Antibody variants against a clostridial hydrogenase maturation protease

The target is a hydrogenase maturation protease from Clostridia, and the binder is an antibody Fv.

Target sequence: MEVLMIYNDLIDDIKSADYVLFGLGKEIYSSDDTEIYDNLKKLFASMEHVNYFIVSTDKAGTIRNCGLNERRIVCPVNENNAEEEEKQWDFYNKWLSSSLAKKLVIVELGEDFSNPNVIRWPFERIVMINQKAKMYRVHSTFYQIPKEIGDRACAFEMNGAQFIKELVKCC

Starting design: VH: QVQLVQSGAEVKKPGSSVKVSCKASGYTFTDYFMHWVRQAPGQGLEWIGVIYPRQGTTAYNQKFKGRATITADKSTSTAYMELSSLRSEDTAVYYCARSTPKDIALFGGLDVWGQGTLVTVSS VL: QIQLTQSPSSLSASVGDRVTITCSASSSIRYLYWYQQKPGKAPKAWIYKTSKLESGVPSRFSGSGSGTDYTLTISSLQPEDFATYYCQQDDEKYSTFGGGTKVEIK

Backbone model:
Amino acid sequence: MEVLMIYNDLIDDIKSADYVLFGLGKEIYSSDDTEIYDNLKKLFASMEHVNYFIVSTDKAGTIRNCGLNERRIVCPVNENNAEEEEKQWDFYNKWLSSSLAKKLVIVELGEDFSNPNVIRWPFERIVMINQKAKMYRVHSTFYQIPKEIGDRACAFEMNGAQFIKELVKCC
Amino acid sequence: QVQLVQSGAEVKKPGSSVKVSCKASGYTFTDYFMHWVRQAPGQGLEWIGVIYPRQGTTAYNQKFKGRATITADKSTSTAYMELSSLRSEDTAVYYCARSTPKDIALFGGLDVWGQGTLVTVSS
Amino acid sequence: QIQLTQSPSSLSASVGDRVTITCSASSSIRYLYWYQQKPGKAPKAWIYKTSKLESGVPSRFSGSGSGTDYTLTISSLQPEDFATYYCQQDDEKYSTFGGGTKVEIK
């Protein structure tokens, strides 16, 4: 099935990347799947040696309380810890800047246009500017890729939480 | 001392092209973004586009896509902006300006500007 | 594409006056940048990340705002402050500038 090839391609890309960037949108933090945070834990446990960073648009910052490596998470719209999130945003930007001219794999999951200056626009911009970047965009509705980056991006018409559920089966 | 020094003023006919240069000194050219901005007489600032000289990758204001071409020569630390199919409305001072990649999600502010190059388009 | 509207387009003021310039974005942005331009000169970086002064900018200047509404304030206008001030956003894929606010001698 073509779907199994896509998960394997993503896993292969992650394993060979210098930097891996995850964007977690509303389909993740508002998921009806009660196991979404357990699935995230399984996914990132399989990535112990991967140089990754996680950006979340969750205003509640719930991902910080699910047993992941908090030093690799930024929630810039988290209303509960705005000062600490601003410091983490600065660290994230330094990390992302170090990825310029290096192999960067981006996994954008379930993000819409509510806060486009956090995930949507910055992720498209870095694919545009970093010749070695490749993006996987997953969303049930908003999966479309701008023409400018179409040769370095893959689109998936799929719920982001369901994508994570399937991806962890391939780890 | 960080400097951006641009090529001299140009007078061009409608339908022709112009290529403006911007020579950088006092910093590592490939570590920063280079932008082009123009200002028509008596008007405000208009962003044209940006190049990342290390990789040669660019982004453009949609208004100029198809007419503007931004390039960089790493060996001479020089950025170029070429504008084709010139019209009288393209009469402006053209500036280069750099920004830091430390805010990669945003290009950041334009911390150093060139002196400007007047391009006059008249028949 | 995010549009920035500066207000007023021009103003006349006396030395010592408090001056406030506004910049309104068509949709929410994260940071705003300000530039000072004197006639016949290139713009100069003035305020970055909404409220941080560039090196050499006098402390009488301040920037503030969030979301869609931003201001540049000069607490006590000096002769060297007569210039045009531009705001800039860089949150979208493309950067844009405001139309400028000219500060003139009354």

The site is largely helical, with hydrophobic target residues such as W89, L96, L100, W121, I126 and I129 alongside polar S97 and Q131 and charged R125. HC and LC mark the binder's heavy and light chains, each numbered sequentially. All structures and binding effects here are computed rather than measured, and may be mistaken. Each candidate is built on and compared with the baseline, the best design so far.

1. Is predicted binding better after HC Q55S + LC I29E, or not? Not. It's far worse. HC Q55, in CDR-H2, rests against target A101 and Q131 and hydrogen-bonds to the Q131 backbone, while LC I29, in CDR-L1, only grazes target N117. The candidate cannot be placed reliably. Serine may be too short for that bond, but the new charge could also be responsible.

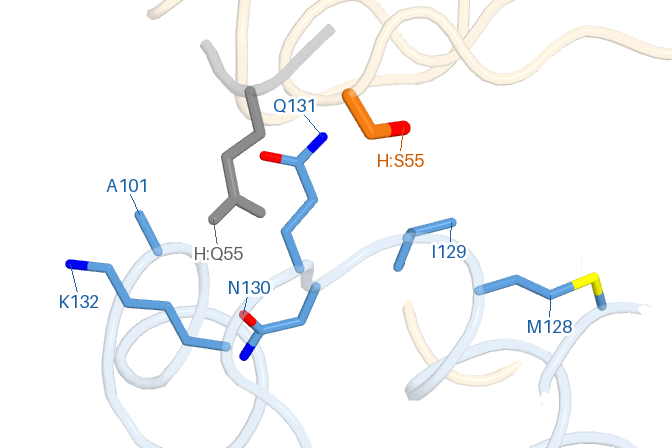
HC Q55S, with the old side chain gray, the new one orange, and target residues including A101 and Q131 blue. The close-ups each come from a single predicted structure, whose polar contacts are dashed; the text counts only contacts that most of the models share.

2. Good or bad for predicted binding: HC R54E + HC T57G? Good. In CDR-H2, position 54 brushes target A101 either way, and glycine gives up threonine's hydrogen bond and packing with target I129. HC I104 loses packing too, but HC K65 gains a salt bridge to target E148, HC L106 meets target I126, and LC S28 bonds to target N117. Glycine may let the antibody settle differently, though neither mutation is tested alone. Both enter the baseline.

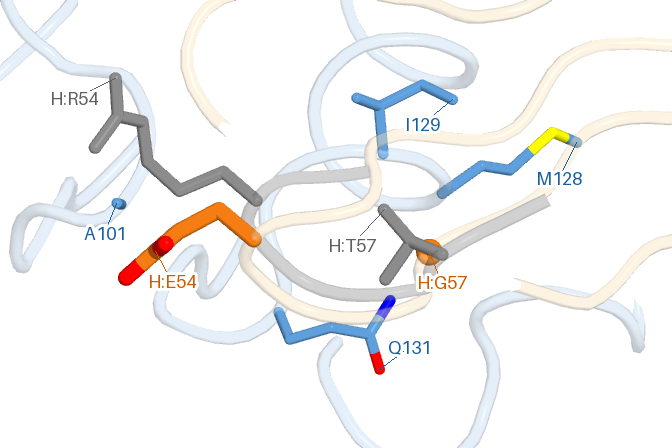
HC R54E + HC T57G with target A101, M128, I129 and Q131.

3. Is HC G57H + HC F107M + LC I29L likely to harm modelled binding? Yes, severely. HC G57 skims target M128, I129 and Q131, and the CDR-H3 ring of HC F107 lies against target P122 and R125. No dependable pose emerges afterward. Crowding by histidine, loss of the ring or a disturbed CDR-L1 could each contribute.

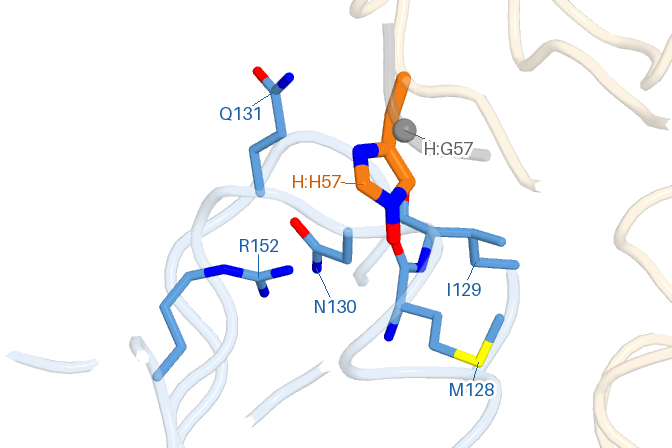
HC G57H with target M128, I129 and Q131.

4. Is binding expected to improve after HC V50D + HC G57D, or not? Not. It's far worse, and the pose is uncertain. Both original residues lightly touch target I129, so carboxylates here may pay for shedding water beside a hydrophobic surface.

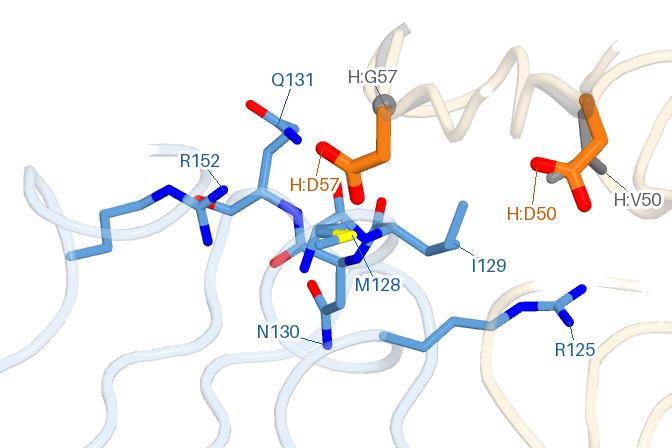
HC V50D + HC G57D laid onto the baseline pose, with target R125, M128 and I129.

5. Good or bad for computed binding: HC L106I? Neither. This CDR-H3 leucine contacts target L96, L100 and I126. Isoleucine keeps I126 and trades the others for packing and a backbone hydrogen bond with target R125, apparently an even exchange. The baseline keeps leucine.

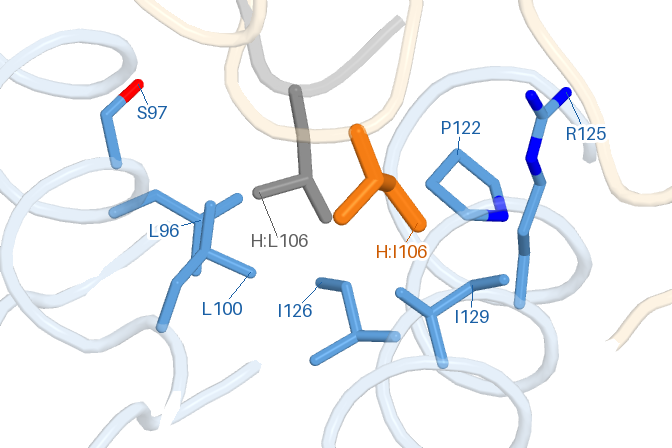
HC L106I with target L96, L100, R125 and I126.

6. Is HC F107D + LC R30W likely to harm predicted binding? Yes, likely harmful. Aspartate holds no steady contact where phenylalanine met target P122 and R125. In CDR-L1, tryptophan lies against target P76 and W89 but forfeits arginine's salt bridge to target E86 and hydrogen bond to the P76 backbone. Either mutation could explain the decline.

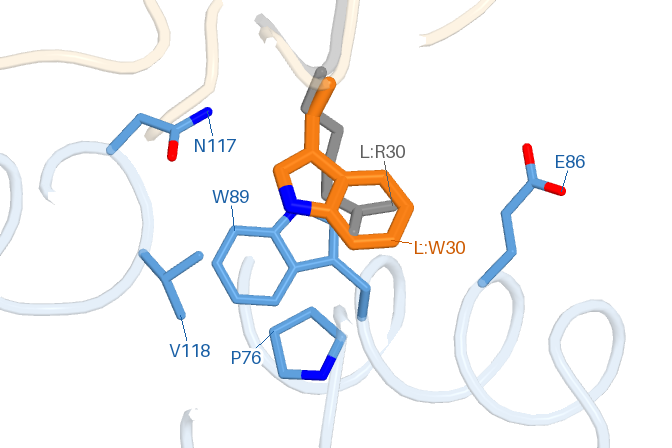
LC R30W with target P76, E86 and W89.

7. Is modelled binding better after HC G57R + LC I29V, or not? Not. It's much worse, with no trustworthy pose. Valine only trims a residue at the fringe of target N117, so the likelier cause is arginine's bulk beside target M128, I129 and Q131.

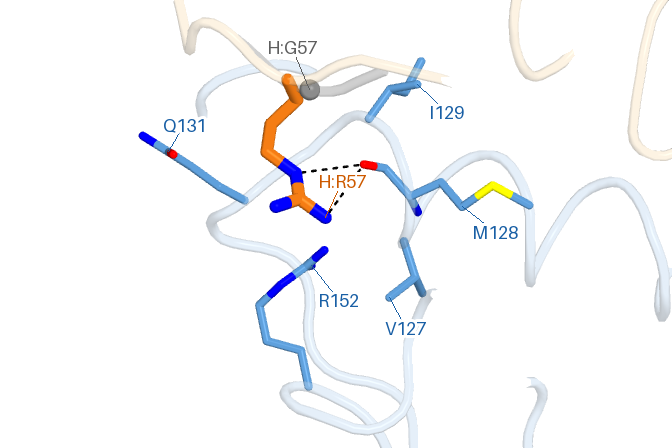
HC G57R with target M128, I129, Q131 and R152.

8. Good or bad for predicted binding: HC L106M? Neither good nor bad. Methionine retains target L100 and I126, exchanges L96 for I129, and adds a backbone hydrogen bond to target R125. The position seems tolerant of similarly sized hydrophobic residues, and leucine stays.

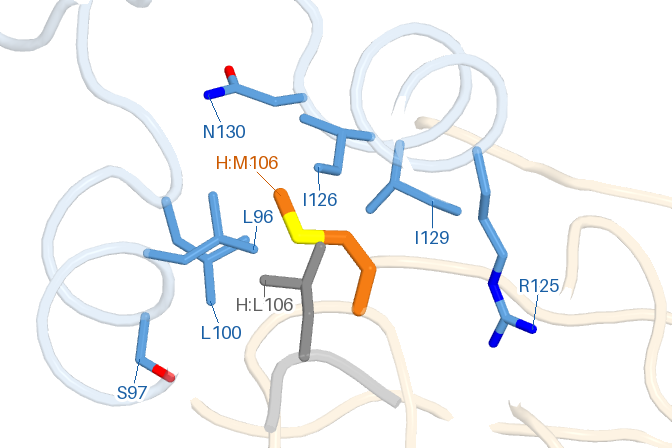
HC L106M with target L100, R125, I126 and I129.

9. Is LC K93Y likely to harm computed binding? Yes, likely harmful. This CDR-L3 lysine lies along target E124 and M128 and forms a salt bridge with E124. Tyrosine keeps the packing and adds target W121, which apparently does not repay the lost charge pair. LC Y31 also loses its hydrogen bond to target D90.

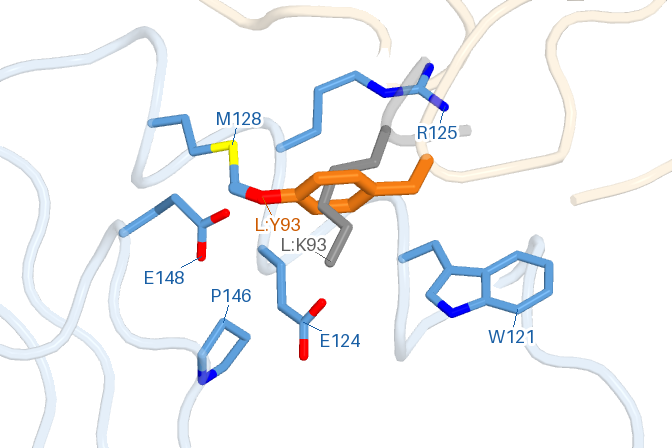
LC K93Y with target W121, E124 and M128.

10. Is predicted binding better after HC P101I, or not? Better, yes. Both residues contact target L100 and make a backbone hydrogen bond to target S97. The differences lie further along CDR-H3: HC D103 gains a backbone bond to target S97 and HC I104 reaches target L96, while HC L106 leaves target I126. Removing proline's constraint may let the loop fit more closely. The mutation joins the baseline.

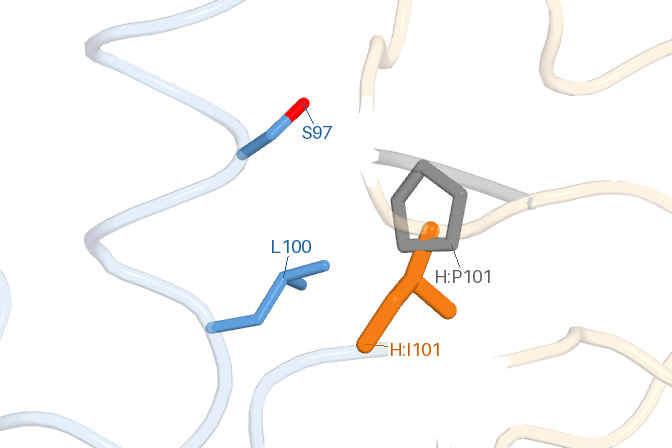
HC P101I with target S97 and L100.

11. Good or bad for modelled binding: HC G56A + HC D103P? Bad. Alanine loses glycine's faint contact with target Q131. Proline, which has no backbone NH, drops the hydrogen bond to target S97 and merely grazes target K94. Both mutations restrict the backbone, which may strain either loop.

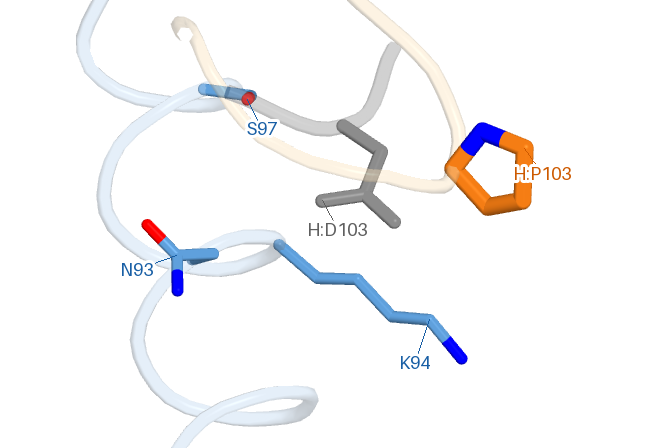
HC D103P with target N93, K94 and S97.

12. Is HC T58H + HC I104W + LC E92G likely to harm predicted binding? No, likely beneficial. Where isoleucine leans on target N93 and L96, tryptophan spreads across L96, S97, L100, I126 and I129 and hydrogen-bonds to the L96 backbone. HC H58 pairs backbone to backbone with target M128. LC G92 sheds packing against target N117 and W121 but keeps its backbone bond to R125. The broad indole plausibly suits this hydrophobic patch, though its share is not isolated. All three carry forward.

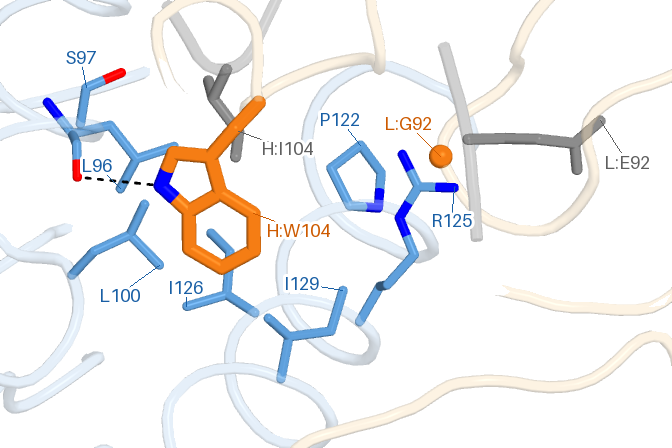
HC I104W + LC E92G with target L96, L100, R125, I126 and I129.

13. Is computed binding better after HC W104L + LC G92S, or not? Not. It's worse. Leucine makes only a backbone hydrogen bond to target S97, losing tryptophan's wide coverage. Serine touches target W121 but gives up the backbone bond to R125. Gains elsewhere, including a salt bridge from LC K49 to target D90, seem insufficient.

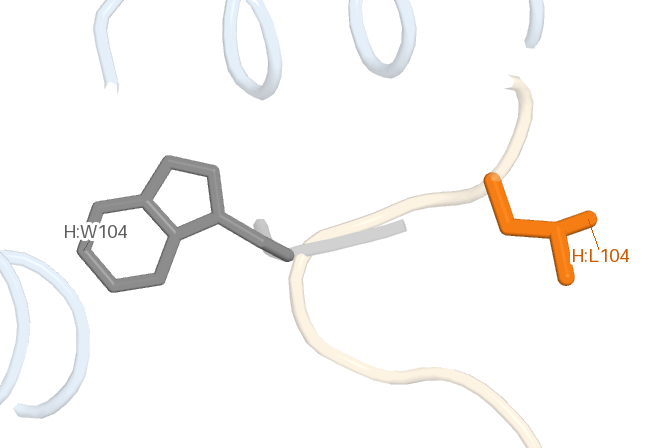
HC W104L, with the baseline laid onto the new pose and no target residue near enough to draw.

14. Good or bad for predicted binding: HC Q55H + HC G57L? Very bad. Histidine engages target I129 instead of A101 and Q131, and leucine presses against target R125 and M128. The antibody shifts, parting HC Y52 from target L100 and breaking the bond from HC I101 to target S97. The new local contacts may come at the expense of the overall fit.

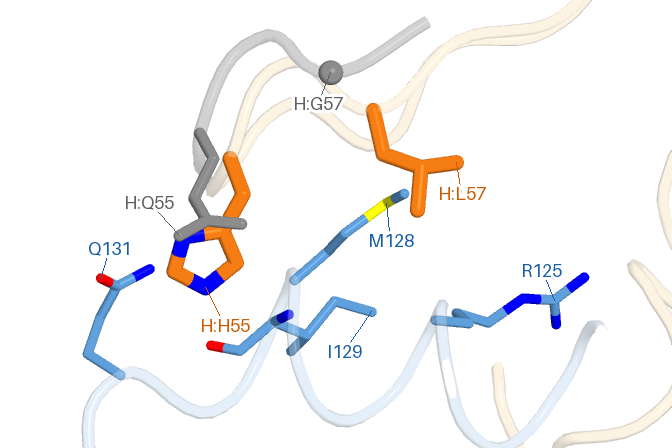
HC Q55H + HC G57L, with the baseline laid onto the new pose, beside target R125, M128, I129 and Q131.

15. Is HC W104L + LC R30L + LC K93G likely to harm modelled binding? Yes, greatly. HC L104 contacts target L96, L100 and I126 but misses I129 and the bond to the L96 backbone. LC L30 keeps target W89 without the E86 salt bridge, and LC G93 loses target W121. These losses probably add up.

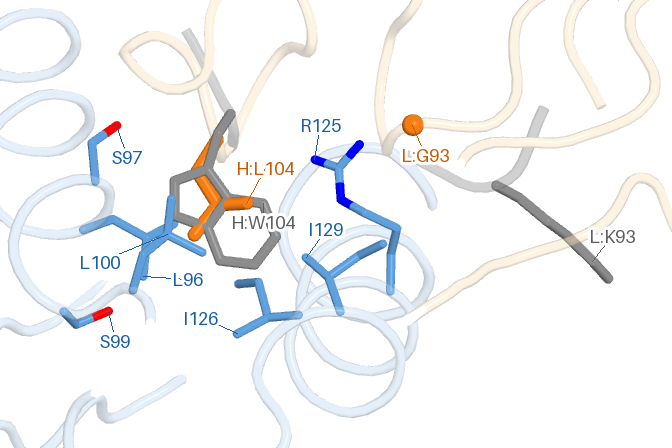
HC W104L + LC K93G with target L96, L100, R125 and I126.

16. Is predicted binding better after HC H58M, or not? Not better; about the same. Methionine only brushes target M128 and I129, and the backbone hydrogen bond to M128 disappears, suggesting that it contributes little. Histidine stays.

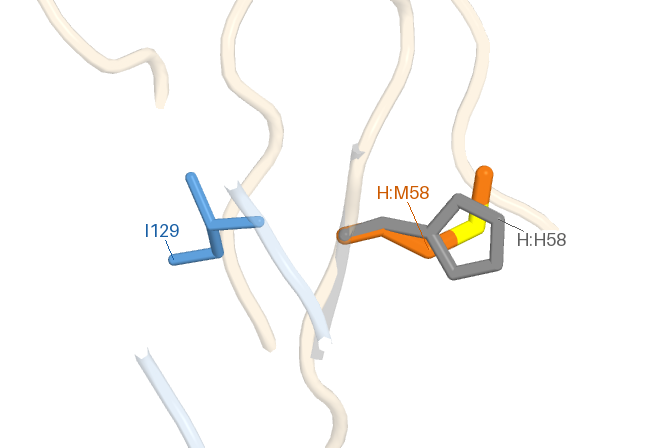
HC H58M with target I129.

Candidate 12 is the best overall, with a confidently modelled interface and far better predicted binding than the start. It carries HC R54E + HC T57G + HC T58H + HC P101I + HC I104W + LC E92G.

Final design: VH: QVQLVQSGAEVKKPGSSVKVSCKASGYTFTDYFMHWVRQAPGQGLEWIGVIYPEQGGHAYNQKFKGRATITADKSTSTAYMELSSLRSEDTAVYYCARSTIKDWALFGGLDVWGQGTLVTVSS VL: QIQLTQSPSSLSASVGDRVTITCSASSSIRYLYWYQQKPGKAPKAWIYKTSKLESGVPSRFSGSGSGTDYTLTISSLQPEDFATYYCQQDDGKYSTFGGGTKVEIK

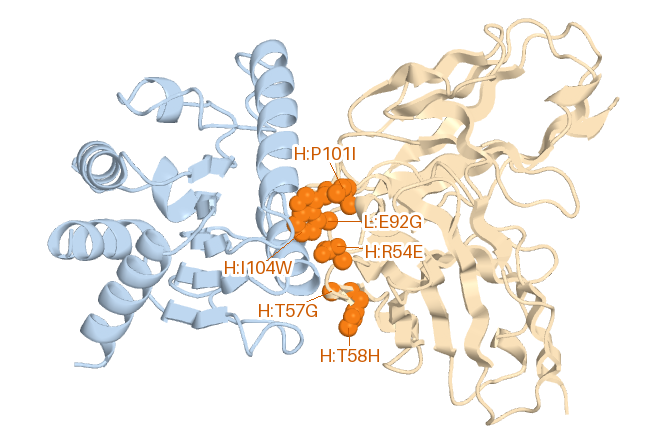
The final complex, with the target pale blue, the binder pale orange, and side chains that differ from the start as orange spheres.

What does this target want from a binder? The predictions favor a CDR-H3 that covers its hydrophobic helical face: tryptophan at HC 104, isoleucine over proline at HC 101, phenylalanine at HC 107, and backbone hydrogen bonds to target N93 and S97. HC 106 accepts leucine, isoleucine or methionine, and HC 58 histidine or methionine.

Around that core, they favor HC Y52 against target L100 and I129, HC Q55 reaching target Q131, and glycine at HC 57. LC R30 and LC D90 supply charges opposite target E86 and R125, and lysine outranks tyrosine at LC 93. They disfavor bulky or charged residues at HC 57, aspartate at HC 50 or 107, proline at HC 103, and shrinking HC 104 to leucine, although these warnings all rest on candidates with several mutations.